# Fitting an antibody Fv to an HNH endonuclease

This site on an HNH endonuclease poses a problem of mixed chemistry. Its helices display arginines and aspartates alongside a tryptophan, while its loops offer backbone groups, polar side chains and small hydrophobic patches. A binder has to accommodate both signs of charge and repay the cost of stripping water from any polar group it covers.

Target sequence: MSANAPQGGHVARSAAMLCQDPAFRLYLDRRRRHKLQLDESQLPDGTHSEQDARDWLCAACNIRSRAELDHDYEAERTFRQVRNRFNRWRAKQRGQA

Starting antibody Fv: VH: QVQLQQWGAGLLKPSETLSLTCAVYGGSVHQRVWSWIRQPPGKGLEWIGEIEMGTITKYNPSLKSRVTMSVDTSKNQFSLKVSSVTAADTAVYFCARRSLYTNEIYVWGKGTTVTVSS VL: QSVLTQPPSASGTPGQRVSISCSGSSSNIGAGNVWWYQQLPGTAPKLLIFNNDRRPSGVPDRFSGSKSGTSASLAISGLRSEDEADYYCAAWDSSLGINVFGTGTKVTVL

This is the structural model for those sequences.
Amino acid sequence: MSANAPQGGHVARSAAMLCQDPAFRLYLDRRRRHKLQLDESQLPDGTHSEQDARDWLCAACNIRSRAELDHDYEAERTFRQVRNRFNRWRAKQRGQA
Amino acid sequence: QVQLQQWGAGLLKPSETLSLTCAVYGGSVHQRVWSWIRQPPGKGLEWIGEIEMGTITKYNPSLKSRVTMSVDTSKNQFSLKVSSVTAADTAVYFCARRSLYTNEIYVWGKGTTVTVSS
Amino acid sequence: QSVLTQPPSASGTPGQRVSISCSGSSSNIGAGNVWWYQQLPGTAPKLLIFNNDRRPSGVPDRFSGSKSGTSASLAISGLRSEDEADYYCAAWDSSLGINVFGTGTKVTVL
């Protein structure tokens, strides 16, 4: 038996959990709205699905699947930068409490 | 698994407005990107345009002056209008779903045949 | 407007390998990815290959794609009668801001 695709591990699991996180999907909604210079009536919250988040992350990290994150140093570094930016954004959203 | 059901008038006279509707099942019309593609008889595929959430549109320049796309979120539908039709607009029209970031068109409607009489 | 150029036809006998070229430009294939669609007679197209060389679930591994420079290729190995269809490449054209399709290739199984 042989497999041609890399096996996922801890980093891939972390990326999958991130893509499932409603807060991360909200972050992507607001990031896209800002990038396209739109207001909330033009591009409301709730636009990104889990699959959209996965596709965005894979494009951002220049990978075909999240499983590659455990085997591609540059992709893993980019993922960590994305996660750090998201965590800072999320902390700012909650910091008023 | 998203499914698309499309309908609209199949026979038009020159100068009329073509109007087609596509209903989305198993997904939300305000997610991803929604496309219209047409295929004249015996010919290849022609991309007409796409719409994301009723506000972000891109249209084929050859058709842009005559094309309008819209989204109805309350009915979970998206629509195509082509004004001032001629015989050159005779085609099978497909609605489709495009992924947001990887750009594949991965769900297609069954097509609606539109004939513009001469 | 730009289109992607494909041969109008290709043919082979069962078991053969058939390749379909797709020729574009620096603003479409040269700048991005290529998709391939299969259209069986009388049906809507379906996605066959995305992002140059990836297969969606349900597409047999005898279908493969590649890209080099401003050109792309679809290969069908182990040709079967059910592969008789029209095949279209597609790409985003960054200079025009539109999705462009290839001219289409009819594959005939002899």
């Amino acid at each position: 038996m042989s497999a041609n695709a890399p096996q996922g591990g801890h980093v891939a699991r972390s990326a999958a959990m991130l893509c499932q996180d409603p807060a991360f999907r909200l972050y992507l909604d607001r990031r896209r709205r800002h990038k396209l210079q739109l207001d909330e009536s033009q591009l409301p919250d709730g636009t990104h699905s889990e699959q959209d988040a996965r596709d965005w992350l894979c494009a951002a990290c220049n990978i075909r699947s999240r499983a590659e994150l455990d085997h591609d140093y540059e992709a893993e570094r980019t993922f960590r930068q994305v996660r750090n930016r998201f965590n800072r954004w999320r902390a700012k959203q909650r910091g008023q409490a | 698994q998203v499914q698309l059901q499309q309908w609209g008038a199949g026979l038009l006279k020159p100068s009329e407005t073509l109007s087609l509707t596509c209903a989305v099942y198993g997904g939300s019309v305000h997610q991803r990107v929604w496309s219209w593609i047409r295929q004249p008889p015996g010919k290849g595929l022609e991309w007409i345009g796409e719409i994301e959430m009723g506000t972000i549109t891109k249209y084929n320049p050859s058709l842009k002056s005559r094309v309008t796309m819209s989204v109805d979120t309350s009915k979970n539908q998206f629509s195509l209008k082509v004004s001032s039709v001629t015989a050159a607009d005779t085609a099978v029209y497909f609605c489709a779903r495009r992924s947001l970031y990887t750009n594949e068109i991965y769900v297609w409607g069954k097509g609606t045949t539109v004939t513009v009489s001469s | 407007q730009s289109v992607l150029t494909q041969p109008p036809s290709a043919s082979g006998t069962p078991g053969q390998r058939v390749s379909i070229s797709c020729s574009g430009s620096s603003s479409n294939i040269g700048a991005g990815n290529v998709w391939w669609y299969q259209q069986l007679p009388g049906t809507a197209p379906k996605l066959l290959i995305f992002n140059n060389d990836r297969r969606p679930s349900g597409v047999p591994d005898r279908f493969s794609g590649s890209k080099s420079g401003t050109s792309a290729s679809l290969a069908i190995s182990g040709l079967r009668s059910e592969d008789e269809a029209d095949y279209y490449c597609a790409a985003w054209d960054s200079s025009l801001g539109i999705n462009v399709f290839g001219t289409g290739t009819k594959v005939t199984v002899l």

All structures and binding effects here are predictions from computer-modelled interfaces, not measurements. Binder residues carry H: or L: for the heavy or light chain, and target residues have no prefix. Numbering runs sequentially along each chain. Each round mutates the parent, meaning the best design so far.

## CDR-H1 and the surrounding loops

Round 1 makes H:H30I in CDR-H1, where the histidine only grazes T47. Introduced into this binder, the mutation is predicted to be a large improvement for binding, and the variant becomes the parent. The isoleucine lies lightly against D45, G46 and T47. A branched hydrophobic side chain may settle beside this loop more easily than a polar ring, though such light contacts hardly explain the size of the effect.

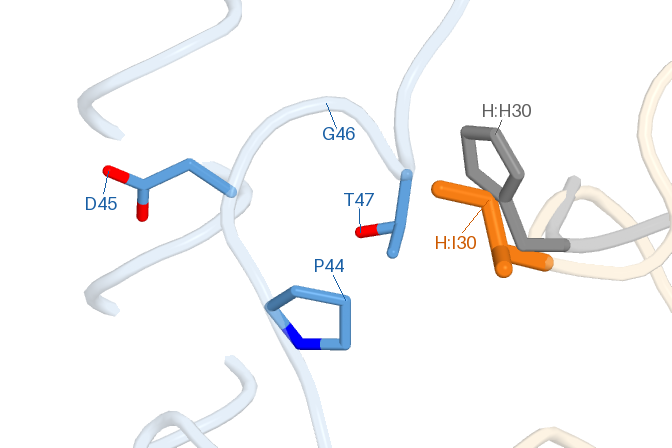
H:H30I beside P44, D45, G46 and T47, with the old side chain gray, the new one orange and target residues blue. Dashes in these pictures mark polar contacts in a single prediction; the text goes by what most predictions agree on, which may be fewer bonds.

Round 2 combines H:Q31Y, H:T55Q, H:L100K and L:D53R. In the parent, H:Q31 hydrogen-bonds to the G46 backbone, H:T55 brushes Q42, H:L100 rests on H48 and D52, and L:D53 forms a salt bridge with R64. Versus the parent, this variant is predicted to bind far worse. The backbone bond disappears, H:K100 sits near R32, and L:R53 faces R64. Repulsion between positive charges plausibly contributes, but no mutation can be singled out.

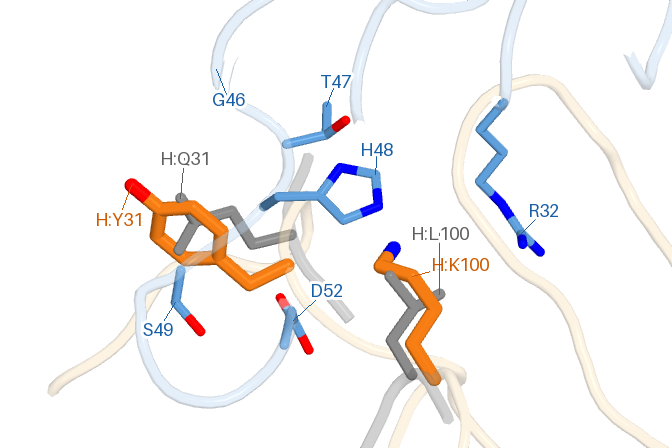
H:Q31Y and H:L100K with R32, G46 through S49, and D52.

Round 3 brings together H:M53T, H:I56Y, H:T102N and L:D53V, whose original residues contact P44, L38, D55 and R64 respectively. The computed binding call is a large loss. The variant cannot be placed reliably on the target, so its contacts are unknown, although valine certainly cannot form a salt bridge.

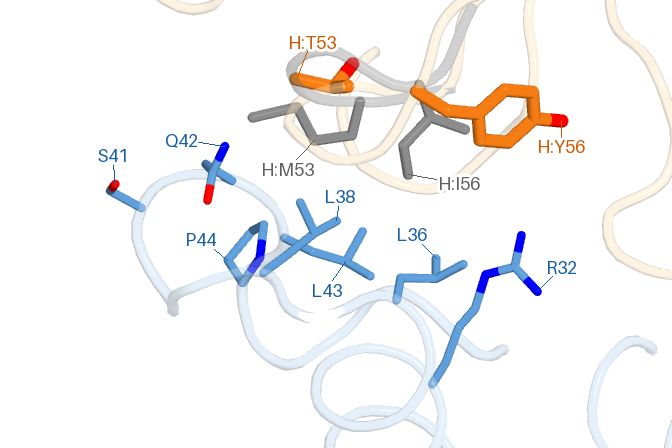
H:M53T and H:I56Y laid onto the parent's pose, near L36, L38, L43 and P44.

## CDR-L2 at R64 and CDR-H1 at G46

Round 4 tests L:R54Q. The arginine lies against R64 and hydrogen-bonds to its backbone, despite their like charges. In this binder, the mutation is predicted to be neutral, and the parent stays. Glutamine keeps the packing but gives up both the hydrogen bond and the repulsion, which may roughly cancel.

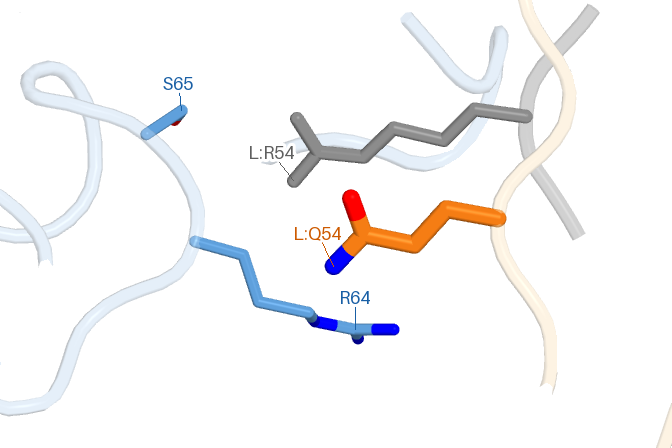
L:R54Q next to R64 and S65.

Round 5 makes H:Q31L, replacing the glutamine that bonds to the G46 backbone and leans on T47. Compared with the parent, it is expected to bind worse. Leucine still meets T47, but the backbone bond is gone and the pose shifts: H:R32 loses its hydrogen bond to S49, and H:M53 trades P44 for L38. The glutamine's amide probably helps hold the binder in register.

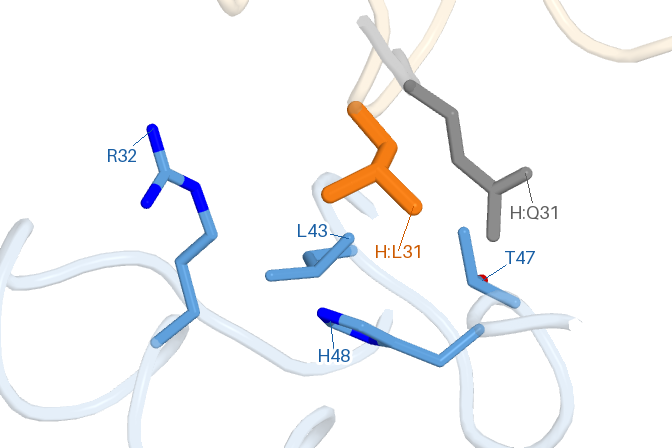
H:Q31L near R32, L43, T47 and H48, with the parent laid onto the new pose.

Round 6 tries L:D53N, removing the charge that pairs with R64. The modelled call is no change in binding, so the aspartate stays. Asparagine makes a hydrogen bond to R64, suggesting that a neutral polar partner of similar size can stand in for the salt bridge.

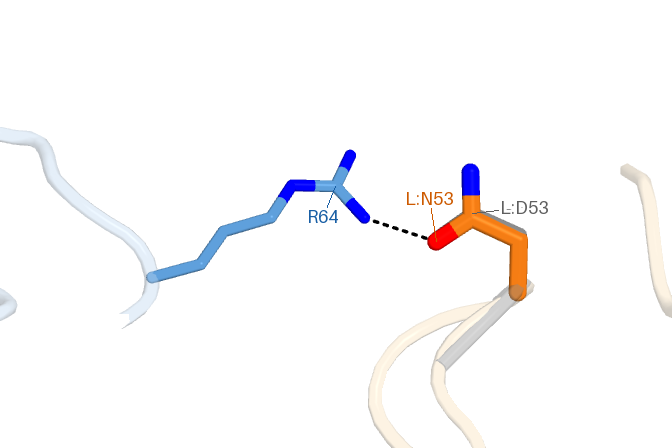
L:D53N and R64, with the parent laid onto the new pose.

Round 7 applies L:R54L to the arginine that lies along R64 and bonds to its backbone. Introduced here, it is predicted to be a large setback. Leucine touches R64 and M1 but has no side-chain group for hydrogen bonding. Since glutamine also loses the bond and is tolerated, the likelier problem is a hydrophobic group in polar surroundings.

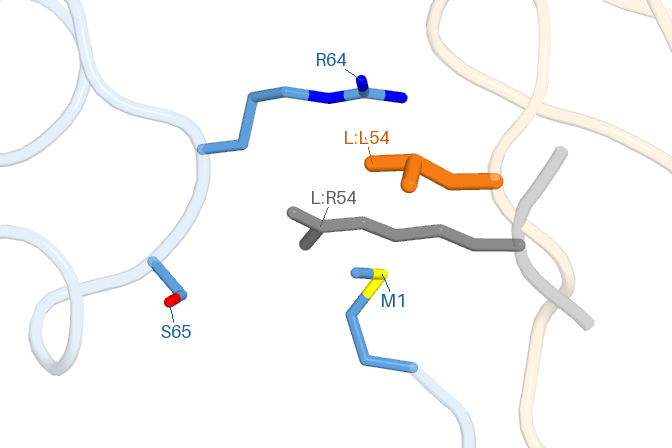
L:R54L with M1, R64 and S65.

## The heavy chain from R32 to D52

Round 8 combines H:Q31A, H:R32S, H:E52L and H:M53F. Beforehand, H:Q31 bonds to G46, H:R32 bonds to S49 and pairs with D52, H:E52 pairs with the target's R32, and H:M53 covers P44. Against the parent, the variant is predicted to bind far worse. Those polar links vanish and the pose moves, with H:F53 against R32 and L36 and H:R97 now pairing with D52. H:L100 leaves H48 and D52, and H:I56 leaves L38. The new contacts apparently cannot repay the combined losses.

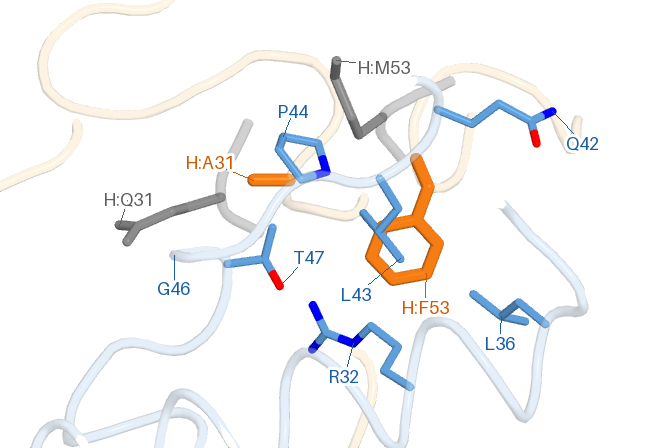
H:M53F and H:Q31A among R32, L36, P44, G46 and T47.

Round 9 makes H:I30S, shortening the side chain that skims D45 through T47. The predicted result for binding is a large loss. Serine finds no lasting contact, H:R32 loses its bond to S49, and H:M53 comes off P44. These indirect effects suggest that isoleucine helps position neighbouring residues, so a light contact need not mean a minor role.

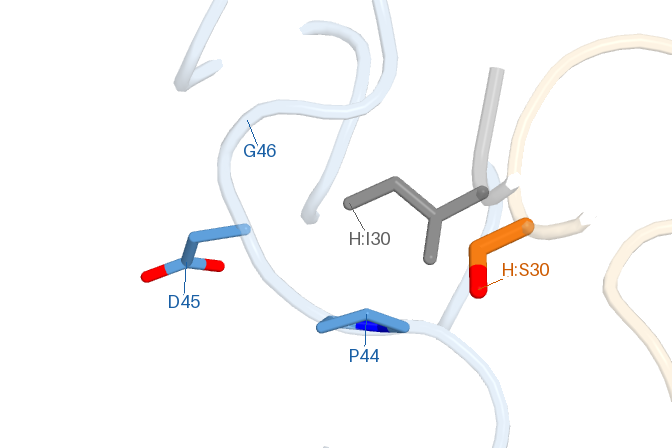
H:I30S beside P44, D45 and G46.

Round 10 tests H:L100Y in CDR-H3, where leucine sits against H48 and D52. In this binder, the mutation is computed to be a large setback. Tyrosine keeps that packing and adds a hydrogen bond to the T47 backbone, while H:R32 loses its bond to S49. The larger ring may disturb the local fit, though the contacts alone do not explain so steep a drop.

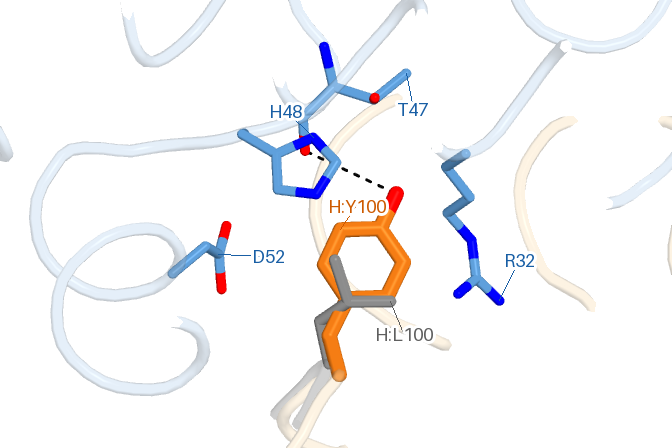
H:L100Y with R32, T47, H48 and D52.

## The helix around D52 and the loop before it

Round 11 joins H:R32S, H:S99A, L:R54Q and L:L96S. H:R32 engages S49 and D52, and L:R54 engages R64, while H:S99 and L:L96 have no stable target contact. Versus the parent, this combination is predicted to bind better, and all its mutations are carried forward. H:S32 just reaches T47 and D52, H:A99 grazes D55, L:Q54 rests on R64, and L:S96 still has no partner. H:Q31 gains contact with S49, while H:I56 loses L38.

Removing the bulky arginine may let CDR-H1 settle closer, but the credit cannot be assigned, and L:R54Q alone appears neutral in round 4. The salt bridge to D52 is evidently dispensable in this combination.

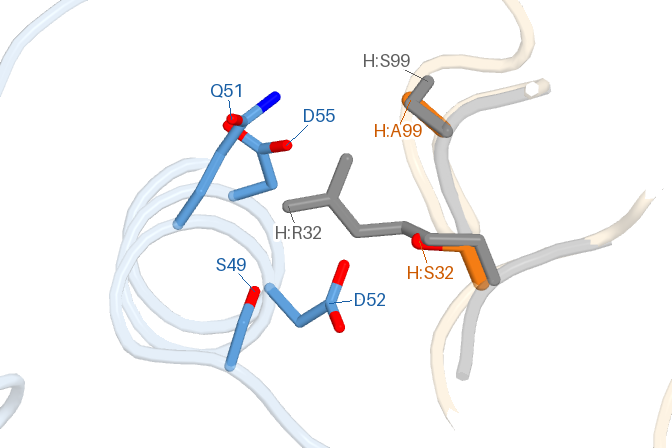
H:R32S and H:S99A near S49, Q51, D52 and D55.

Round 12 makes H:G54S in CDR-H2, where the glycine shares a backbone-to-backbone hydrogen bond with Q42. The computed binding call is no change, and glycine is retained. Serine loses that bond, but H:T55 now bonds to the Q42 backbone and H:M53 meets L43. The loop seems able to exchange one attachment for another.

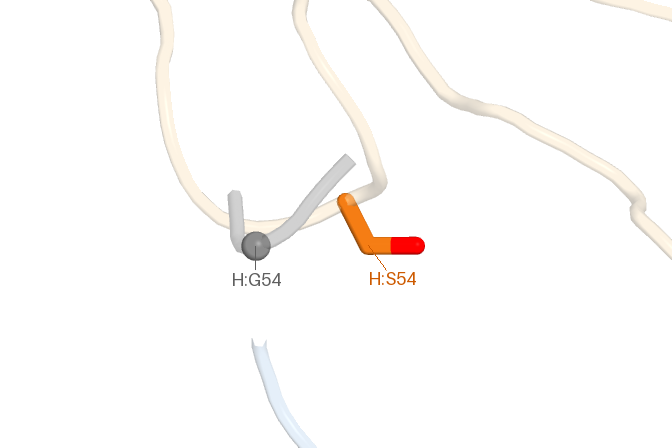
H:G54S with the parent laid onto the new pose and no target residue close enough to draw.

Round 13 combines H:I30S, H:Q31A, H:E52I and H:A99S. In the parent, H:I30 touches G46, H:Q31 bonds to its backbone, H:E52 pairs with R32, and H:A99 brushes D55. Together, the mutations are predicted to be a large setback. No dependable pose emerges. Rounds 5 and 9 make the CDR-H1 mutations reasonable suspects, and removing the acid opposite R32 may add to the cost.

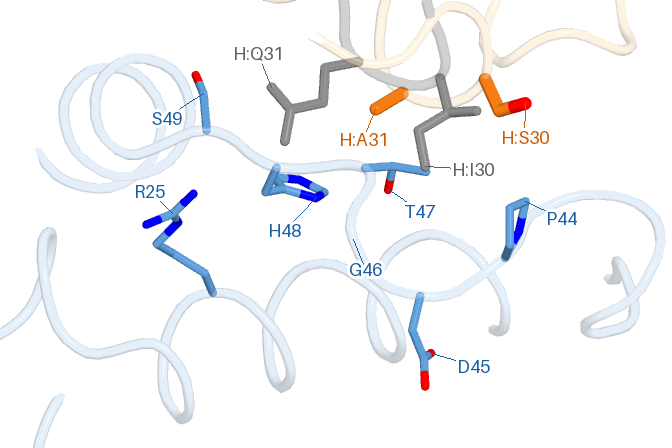
H:Q31A and H:I30S laid onto the parent's pose, near R25 and P44 through S49.

Round 14 introduces H:I30Y, H:G54I, H:Y101N and L:D53W. H:Y101 hydrogen-bonds to H48 and nestles against H48, D52, D55 and W56, while H:I30, H:G54 and L:D53 meet G46, Q42 and R64 respectively. Relative to the parent, the variant is expected to bind far worse. Its placement is too uncertain to read contacts from. Losing the broadly packed ring could be responsible, as could the added bulk elsewhere.

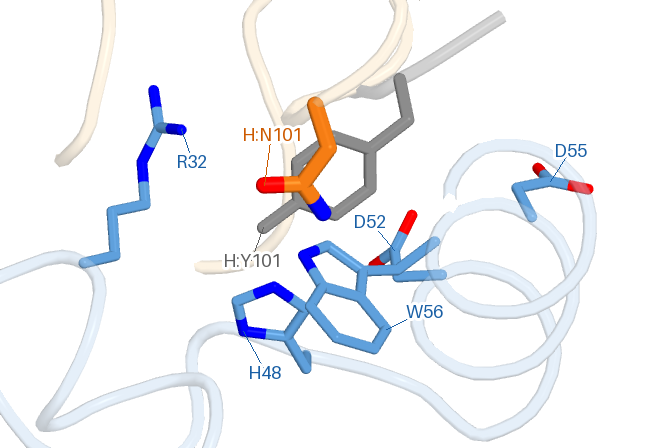
H:Y101N with R32, H48, D52, D55 and W56.

## CDR-H3 and its neighbours

Round 15 makes H:Y106G, removing a ring that rests on Q51. The predicted call for binding is a gain, and this variant becomes the parent. Glycine makes no persistent target contact, but H:I56 regains L38. Less bulk or a more flexible CDR-H3 backbone may let the Fv seat better, although the local contacts do not account for the gain.

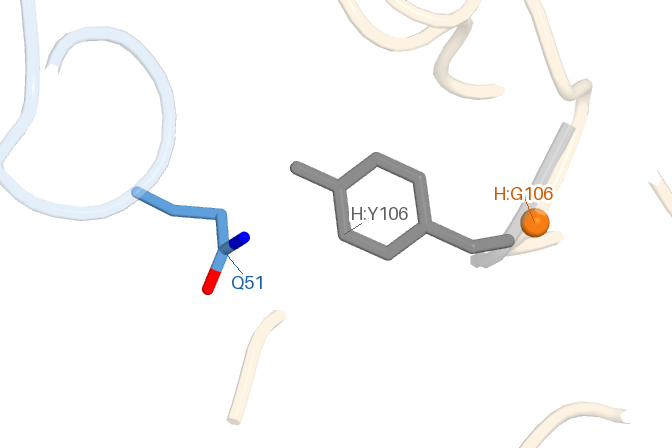
H:Y106G beside Q51.

Round 16 combines H:I30S, H:S32R, L:D53N and L:Q54R. The parent's heavy-chain residues here lightly touch D45 through T47 and D52, and both light-chain residues meet R64. Introduced into this binder, the set is predicted to be a large setback. H:R32 restores the D52 salt bridge, and L:R54 bonds to the R64 backbone but approaches the target's positively charged R54. L:N53 loses R64, and H:S30 only grazes T47. H:I30S is a plausible contributor given round 9, though it is not isolated here.

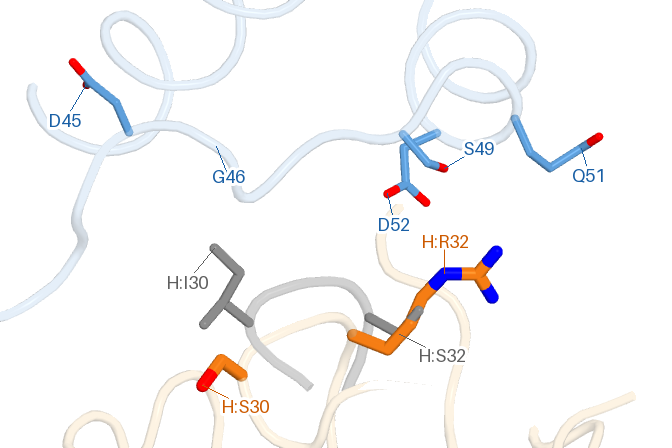
H:S32R and H:I30S with D45, G46, S49, Q51 and D52.

Round 17 tests H:Y101E alone, replacing the ring that bonds to H48 and also lies against D52, D55 and W56. Versus the parent, it is predicted to bind far worse. The model offers no trustworthy bound arrangement. Chemically, glutamate removes the aromatic surface and would bring a negative charge toward D52 and D55, and either could undermine the fit.

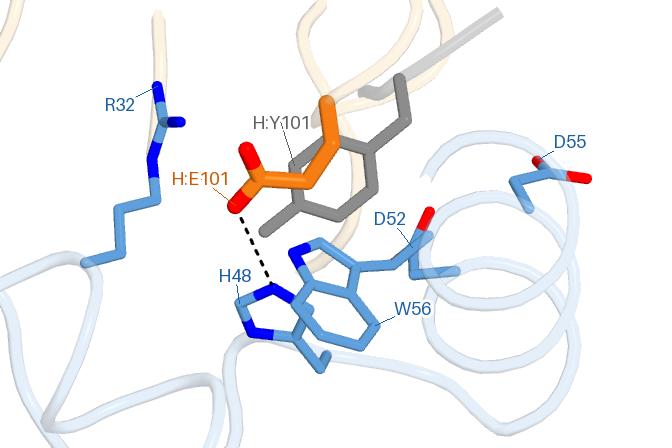
H:Y101E with R32, H48, D52, D55 and W56.

Round 18 combines H:I30H, H:S32D, H:M53G and H:L100F. H:I30 skims D45 through T47, H:S32 brushes T47 and D52, H:M53 covers P44, and H:L100 meets R32, H48 and D52. The computed binding call is a large loss. H:H30 bonds to the G46 backbone and H:F100 keeps leucine's partners, but H:D32 sits near the like-charged D52, and H:G53 makes only glancing contact. Repulsion, reduced packing and the reversal of round 1 may all contribute.

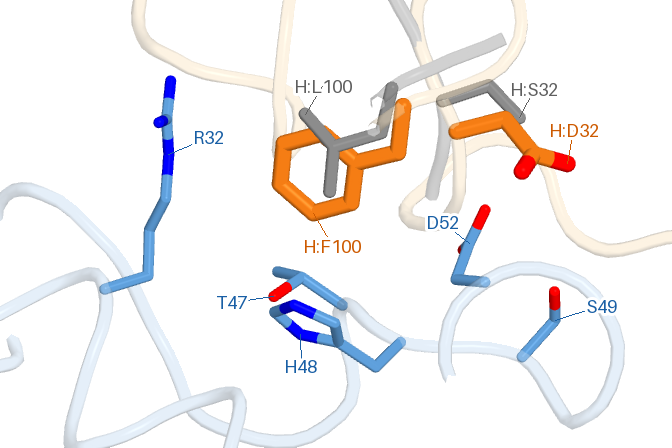
H:L100F and H:S32D near R32, T47, H48, S49 and D52.

## The whole interface

The best design is the round 15 variant, which is predicted to bind far better than the start and has a confidently modelled interface. It carries H:H30I, H:R32S, H:S99A, H:Y106G, L:R54Q and L:L96S.

Its sequence: VH: QVQLQQWGAGLLKPSETLSLTCAVYGGSVIQSVWSWIRQPPGKGLEWIGEIEMGTITKYNPSLKSRVTMSVDTSKNQFSLKVSSVTAADTAVYFCARRALYTNEIGVWGKGTTVTVSS VL: QSVLTQPPSASGTPGQRVSISCSGSSSNIGAGNVWWYQQLPGTAPKLLIFNNDQRPSGVPDRFSGSKSGTSASLAISGLRSEDEADYYCAAWDSSSGINVFGTGTKVTVL

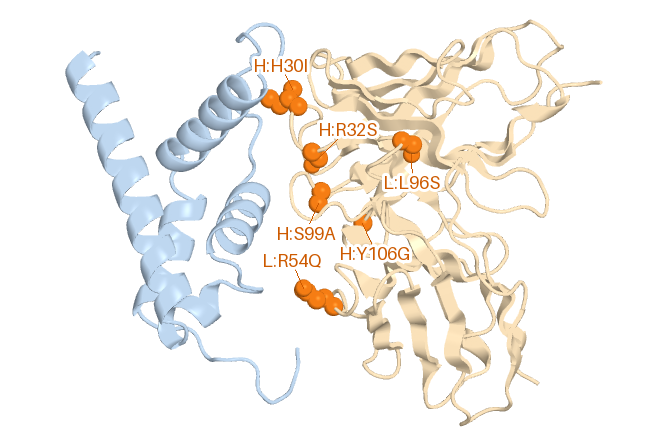
The whole final complex, with the target pale blue, the binder pale orange and side chains that differ from the start as orange spheres.

The predictions favor an interface centred on CDR-H3, with aromatic H:Y101 against H48, D52, D55 and W56, aliphatic H:L100 beside it, and H:T102 on D55. Along the target's loop, they favor branched, hydrophobic H:I30 and an amide at H:Q31 that can reach the G46 backbone. CDR-H2 supplies acidic H:E52 opposite R32 and hydrophobic H:M53 and H:I56 on P44 and L38, although none of these is tested alone.

Near R64, the predictions favor polar side chains: aspartate or asparagine at L:53, and glutamine or arginine at L:54. They prefer glycine to tyrosine at H:106 and accept serine at H:32 alongside its companion mutations. They argue against leucine at H:31 or L:54, serine or histidine at H:30, tyrosine at H:100 and glutamate at H:101. More tentatively, since the evidence comes from combined mutations, they also disfavor a positive charge at H:100 or L:53 and a negative one at H:32.